A nanobody against a DUF5615 domain-containing protein

The surface this nanobody covers is made of two helical stretches and the loop between them, with a little strand along one edge, and it mixes hydrophobic side chains with charged ones. The target is a DUF5615 domain-containing protein from Gammaproteobacteria, possibly just one domain of it. Every structure and every binding outcome described here is computed, not measured.

The target sequence: MRILLDENLPRKLKQAFPGHLVTTVGEMVWAGKKNGELLKLAEEVFEVLVTVDKSIQYQQNFTNRQLILVTLIVAHNQISYLLPLIPRVLKELQVAIPGQVINVGSP

The starting nanobody: DVQLVESGGGVVQPGGSLRLSCVASGYSLSDMIIGWYRQAPGKEREKVAHITHLDMTVYADSAKGRFTISRDESKNTVYLQMNSLRPEDTAAYYCRALGFDTVKYYWGQGTLVTVSS

Predicted structure:
Amino acid sequence: MRILLDENLPRKLKQAFPGHLVTTVGEMVWAGKKNGELLKLAEEVFEVLVTVDKSIQYQQNFTNRQLILVTLIVAHNQISYLLPLIPRVLKELQVAIPGQVINVGSP
Amino acid sequence: DVQLVESGGGVVQPGGSLRLSCVASGYSLSDMIIGWYRQAPGKEREKVAHITHLDMTVYADSAKGRFTISRDESKNTVYLQMNSLRPEDTAAYYCRALGFDTVKYYWGQGTLVTVSS
């Protein structure tokens, strides 16, 4: 799948998605976009947006979008806290459909 | 703002090929996503292919393996090479741009493609 990592995720996380094409908001030159603007750009090219911003799913409508939202729930936005979640993200993506909102985390 | 001019449409026989061009002005290819939509008579407009400034491409299932989207940044132009054309490819083909700054859609006037014996 084509996966977009939002600008707040560490770049090293790109390597955690074997078999997928992973690009960052920074690489696309989309840094600083408002969430609605980012989603409009992202759904044209990407199938998945991965974020730590819990508010996106409540402030944005995914029902009609061609984009899957994955929200990572972590105590700290650091690679050591994010990496353990990725195997479960990959499993969820195997059965995910466009417009689905997925939360993955360690409560 | 952004102006898009399509060309390359015409009448071809089944199995033939056409290359569509979309010349953009007022904005650089490095700052937008450009692609092709089509609308057959009595049908809704549908996505065909898009390309980004990083040469990332997206194709509709109906286009995969037959159509190739490409860009030439020096000419600010996006191409759609259409091979193995079928009668169901008959449609008006529209270039569409999505600019990174404005986050707005810009449309060309369209070019007609007719595939018939």

Numbering runs sequentially along each chain and follows no antibody scheme. In the starting model, the binder's CDR2 lies over target M28, V45 and F46, while its CDR3 reaches target W30, K33, E37, K40 and L41. Target E44 takes hydrogen bonds from binder H50 and Y105 and a salt bridge from binder R96. Each round changes the running best, which at first is this starting design.

Round 1 is H53->G in CDR2, and applied to this binder it is predicted to be very detrimental to binding. The histidine rests against target M28 and hydrogen bonds to its backbone. Glycine has no side chain for either job and also makes a loop more flexible. The variant cannot be placed reliably on the target, so the starting design stays.

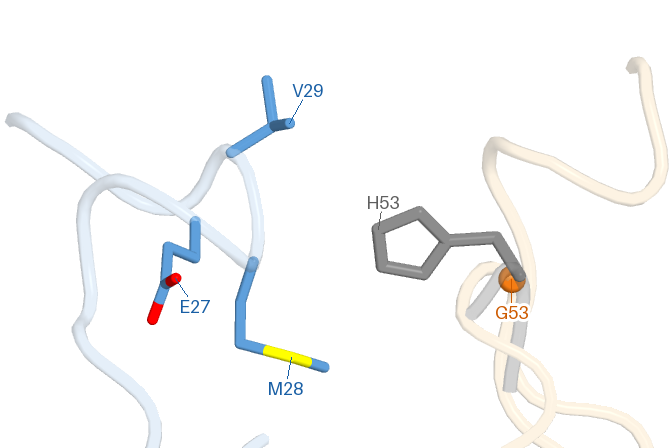
H53->G laid onto the earlier design's pose near target E27, M28 and V29, with the old side chain in gray, the new residue in orange and the target's residues in blue. Throughout, dashed lines are the polar contacts of just the one model drawn; the discussion ignores those that don't recur across predictions.

Round 2 makes D31->Y in CDR1, which according to the structural model increases binding. The aspartate has no lasting contact, whereas the tyrosine lies against target V29. Next door, binder H53 now hydrogen bonds to the backbone of target E27, and binder L54 touches that residue too. The benefit could come from the new contact or from removing a negative charge on the side facing E27. This variant becomes the running best.

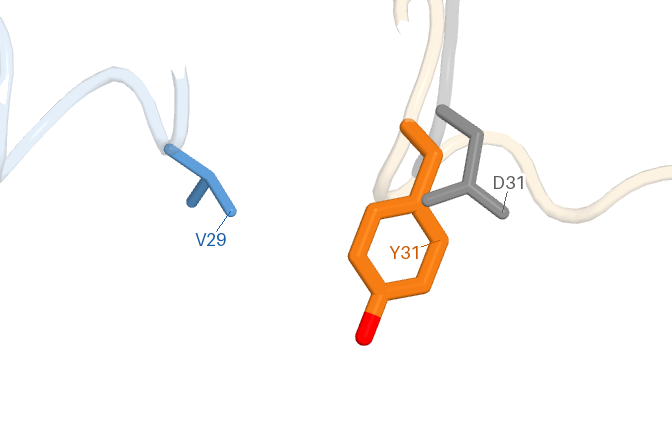
D31->Y beside target V29.

Round 3 pairs R96->Q/L98->F in CDR3, and the predicted effect on binding is strongly detrimental. Binder R96 forms the salt bridge to target E44, and L98 sits against target L41 and E44. The pair removes that positive charge and puts a bulky ring against the helix, and no dependable pose emerges. This round cannot separate the two changes, and neither is kept.

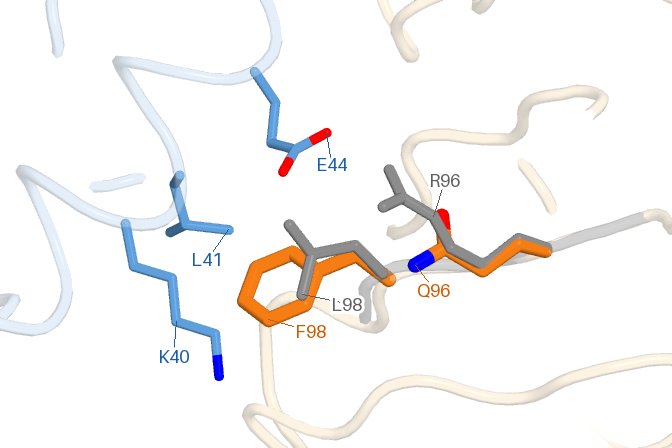
R96->Q/L98->F laid onto the earlier design's pose, with target K40, L41 and E44.

If V103->E goes ahead in round 4, the running best is expected to remain the better binder by far. This CDR3 valine nestles against target E37, K40 and L41, and its backbone hydrogen bonds to K40. The glutamate holds none of these contacts, and the hydrogen bonds from binder H53 and Y105 go as well, as does the contact of binder L54 with target E27. A charge probably suits this spot poorly, with target L41 to cover and the acidic E37 alongside.

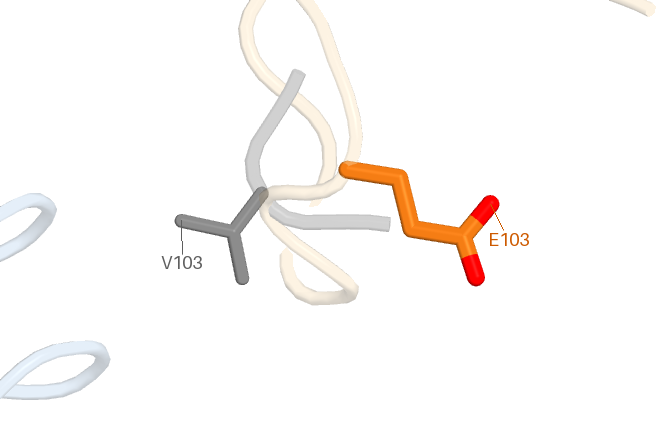
V103->E, with the old binder laid onto the new pose and no target residue close enough to be drawn.

In round 5, predicted binding by the M56->F variant resembles that of the running best. The CDR2 methionine contacts target V45 and F46. The ring keeps both and extends to target R2, T23 and M28, while binder L54 lets go of target E27. There is evidently room for a larger hydrophobic side chain, but the wider contact brings no advantage, and methionine stays.

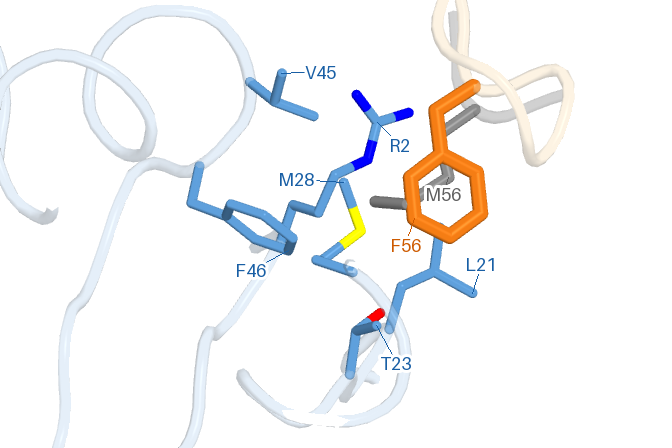
M56->F among target R2, L21, T23, M28, V45 and F46.

Round 6 tries Y31->Q, which is predicted to be neutral for binding. The glutamine gives up the contact with target V29, and binder L54 again leaves target E27. Since that costs so little, the gain in round 2 may owe more to losing the aspartate than to acquiring a ring. The tyrosine is retained.

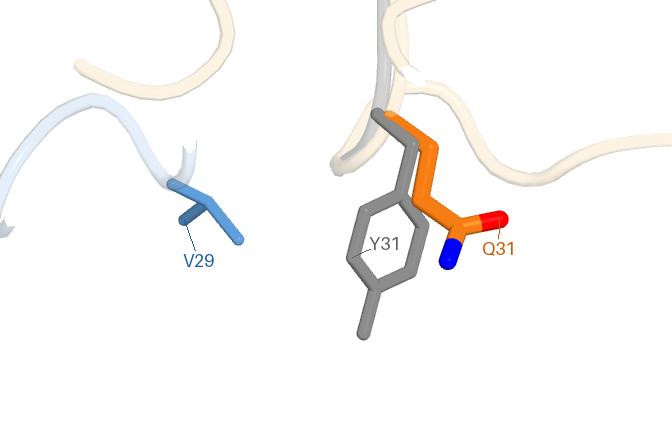
Y31->Q beside target V29.

Round 7 makes F100->L in CDR3, and the model has it decreasing binding. Leucine preserves the backbone hydrogen bond to target K33 but loses the phenylalanine's contact with target W30. Binder I33 also parts from W30, binder T52 from target M28 and binder H53 from the E27 backbone, although binder L54 picks up M28. The broad aromatic face seems to help seat the binder against the target's loop, and F100 stays.

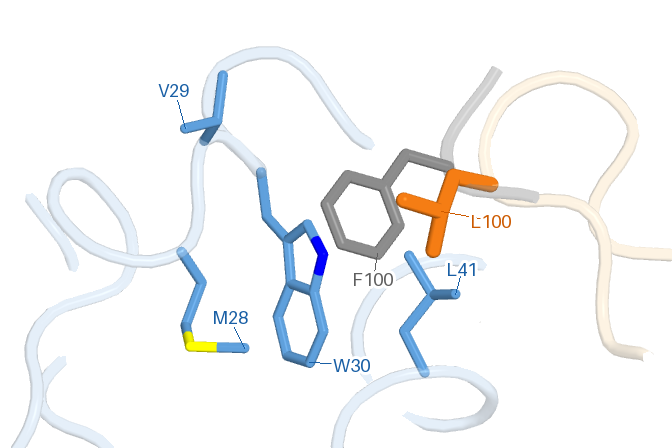
F100->L with target M28, V29, W30 and L41.

Round 8 is H53->F, and its computed effect on binding is detrimental. Phenylalanine still leans on target M28, but it has no ring nitrogen to donate the histidine's hydrogen bond to the backbone of target E27. Bulk alone appears insufficient at this position, so the change is dropped.

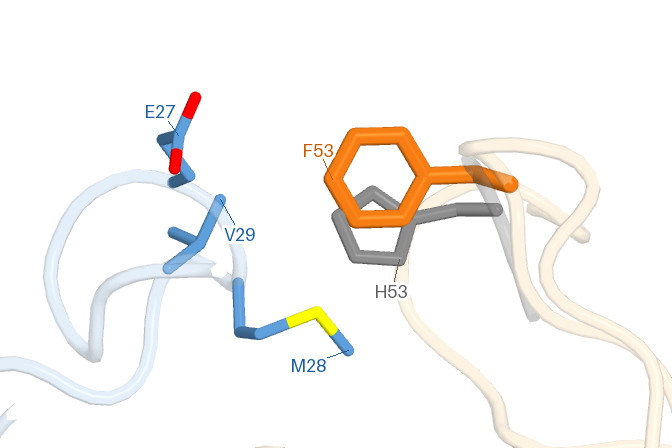
H53->F with target E27, M28 and V29.

With M56->L/G99->L in round 9, the running best is predicted to be outperformed. Binder L56 contacts target V45 and F46 just as the methionine does, and L99 in CDR3 only grazes target L41, as the glycine does. The one new contact is between binder L54 and target M28. That hardly explains the improvement, and neither change can be credited on its own. Both go into the new running best.

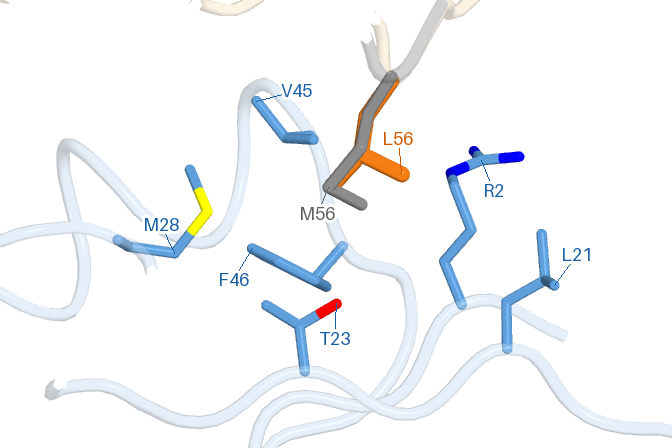
M56->L among target R2, L21, T23, M28, V45 and F46.

In round 10, modelled binding by the L98->M variant is much like that of the running best. Methionine keeps the leucine's contacts with target L41 and E44 and adds target K40, while binder D101 loses its backbone hydrogen bond to target K33. A flexible, non-aromatic hydrophobic side chain apparently fits here about as well as leucine, which stays.

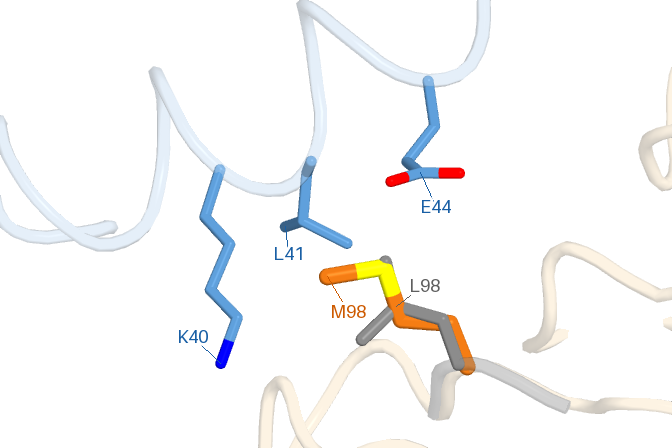
L98->M against target K40, L41 and E44.

Round 11 applies R96->Q alone, and it is predicted to be neutral for binding. The salt bridge to target E44 disappears, as does the backbone hydrogen bond from binder D101 to target K33, while binder Y105 settles against E44. So the salt bridge looks dispensable in this design. That casts suspicion on L98->F in round 3, though the two changes may have acted together and the background has since changed. R96 is retained.

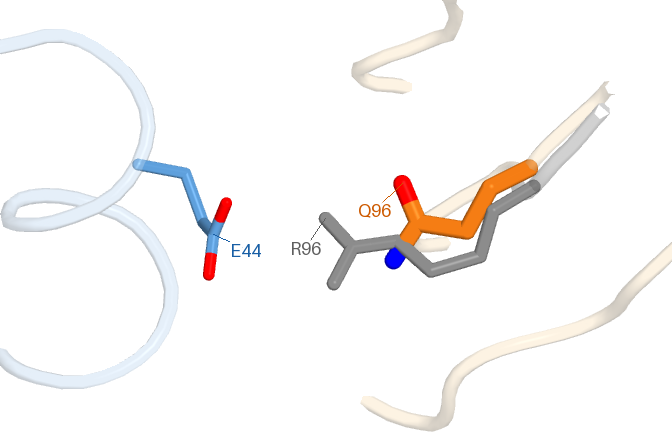
R96->Q near target E44.

Round 12 makes H53->R, which the structural model says increases binding. By this stage the histidine only rests against target M28. Arginine keeps that contact, extends to target V29 and restores the hydrogen bond to the E27 backbone. Binder L56 gains target M28 as binder T52 and L54 lose it, and binder I33 leaves target W30. Arginine probably suits the site because its long stem can lie along hydrophobic side chains while its tip donates to a backbone carbonyl. This is the new running best.

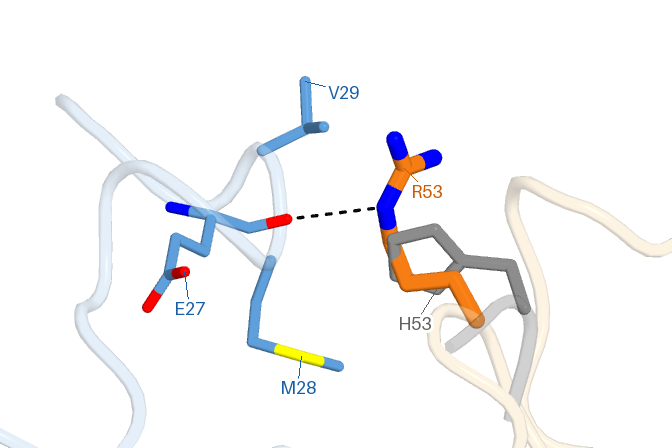
H53->R with target E27, M28 and V29.

Round 13 is L56->N, and the predicted effect on binding is severely detrimental. The leucine sits among target M28, V45 and F46, and with asparagine the model finds no convincing pose. The two side chains are similar in size, so the likely trouble is a polar amide on a hydrophobic patch that has accepted methionine, phenylalanine and leucine. L56 stays.

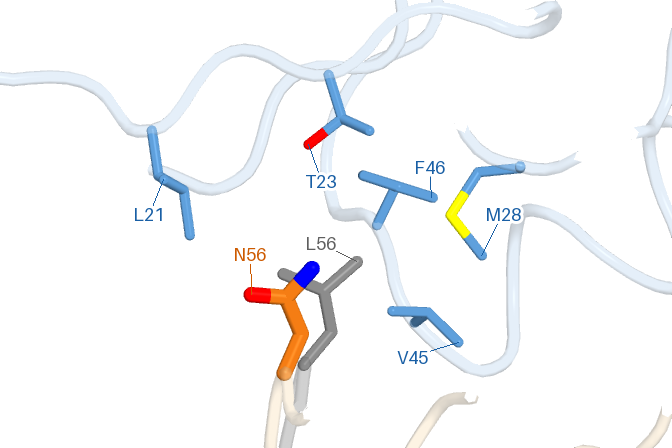
L56->N laid onto the earlier design's pose, with target L21, T23, M28, V45 and F46.

If L54->I goes ahead in round 14, the running best is expected to be the better binder. This CDR2 leucine only brushes target T23, E27 and M28, while isoleucine presses more firmly on T23 and M28. Binder I33 regains target W30, binder T52 regains M28, and binder L56 trades M28 for target R2. The contacts offer no clear reason for the decline, and the leucine is kept.

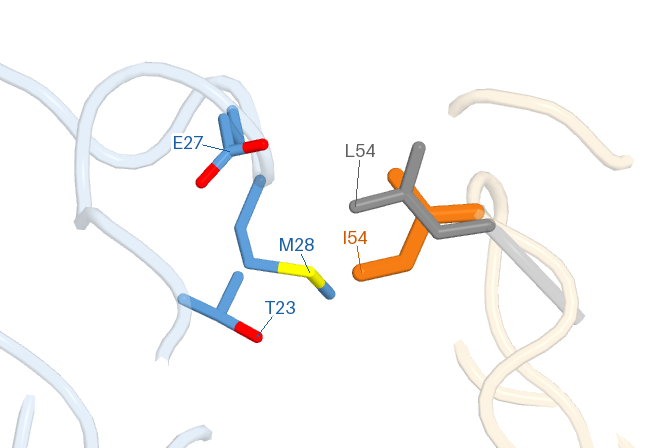
L54->I with target T23, E27 and M28.

In round 15, predicted binding by the L54->S/F100->I variant trails far behind that of the running best, and no reliable pose is found. Serine replaces the lightly engaged leucine, and isoleucine replaces the ring that lies against target M28 and W30. Losing that ring fits with round 7, but the serine may contribute too. Neither change is carried forward.

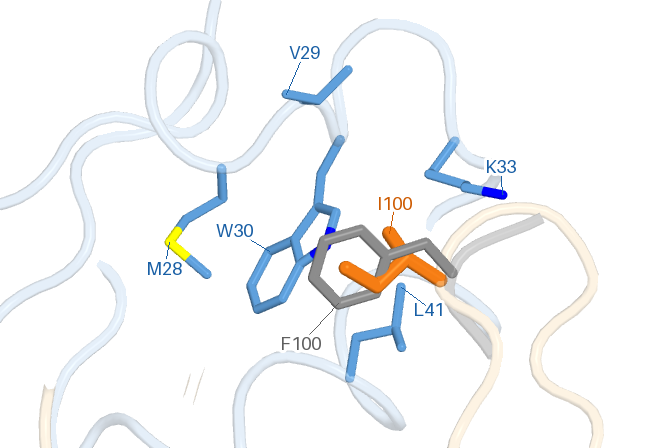
F100->I laid onto the earlier design's pose, with target M28, V29, W30, K33 and L41.

Round 16 combines L29->I/R53->N, which is predicted to be detrimental to binding. Binder position 29, in CDR1, has no steady contact either way. The asparagine hydrogen bonds to the backbone of target M28 instead of E27, and lacks the arginine's hydrophobic contacts with M28 and V29. Binder T52 and L54 take over M28 from L56, and binder I33 returns to target W30. The shorter side chain at 53 is the likelier cause, though an indirect effect of I29 is possible. Both are dropped.

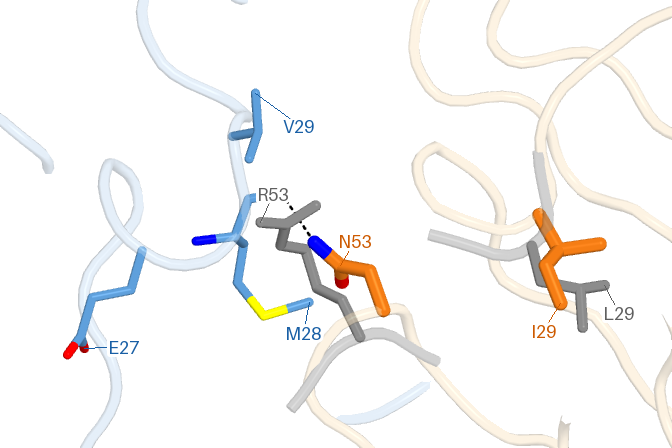
L29->I/R53->N with target E27, M28 and V29.

Round 17 makes L54->N/R96->N, and according to the model it sharply decreases binding, leaving no trustworthy pose. The pair removes the leucine's light touch on target T23, E27 and M28 along with the salt bridge to target E44. Since glutamine is tolerated at 96, the polar residue at 54 is suspect, but neither asparagine is tested alone. The running best is unchanged.

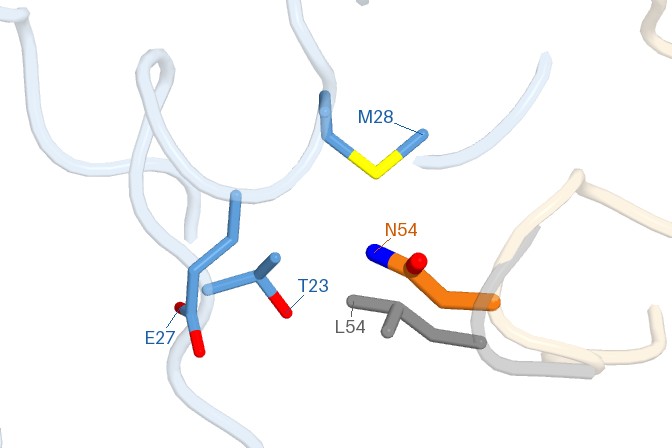
L54->N laid onto the earlier design's pose, with target T23, E27 and M28.

The best design overall is the one from round 12, carrying D31->Y/H53->R/M56->L/G99->L. It is predicted to bind far better than the starting nanobody, and its interface is modelled with confidence.

Its sequence: DVQLVESGGGVVQPGGSLRLSCVASGYSLSYMIIGWYRQAPGKEREKVAHITRLDLTVYADSAKGRFTISRDESKNTVYLQMNSLRPEDTAAYYCRALLFDTVKYYWGQGTLVTVSS

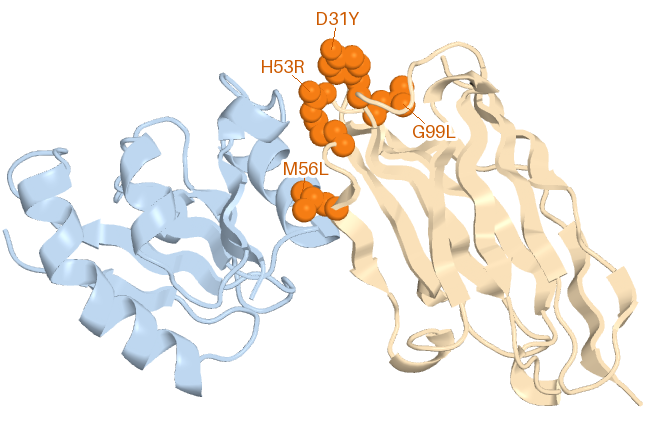
The whole final complex, with the target in pale blue, the binder in pale orange and the side chains that differ from the start as orange spheres.

For this target, the predictions favor hydrophobic cover with a well-placed hydrogen bond donor at its edge. Binder position 56 wants a hydrophobic side chain over target M28, V45 and F46, position 100 an aromatic ring against target W30, and position 103 a nonpolar residue such as valine against target K40 and L41. Position 53 does best with arginine, which both lies along target M28 and V29 and reaches the E27 backbone. Leucine is the preferred choice at 54, leucine or methionine serves at 98, and tyrosine or glutamine at 31. The leucine at 99 is supported only together with L56, and the salt bridge from 96 to target E44 appears optional.

The predictions argue against glycine or phenylalanine at 53, isoleucine at 54, asparagine at 56, leucine at 100 and glutamate at 103. Polar residues at 54, asparagine at 53, phenylalanine at 98 and isoleucine at 100 also call for caution, though they appear only in paired changes.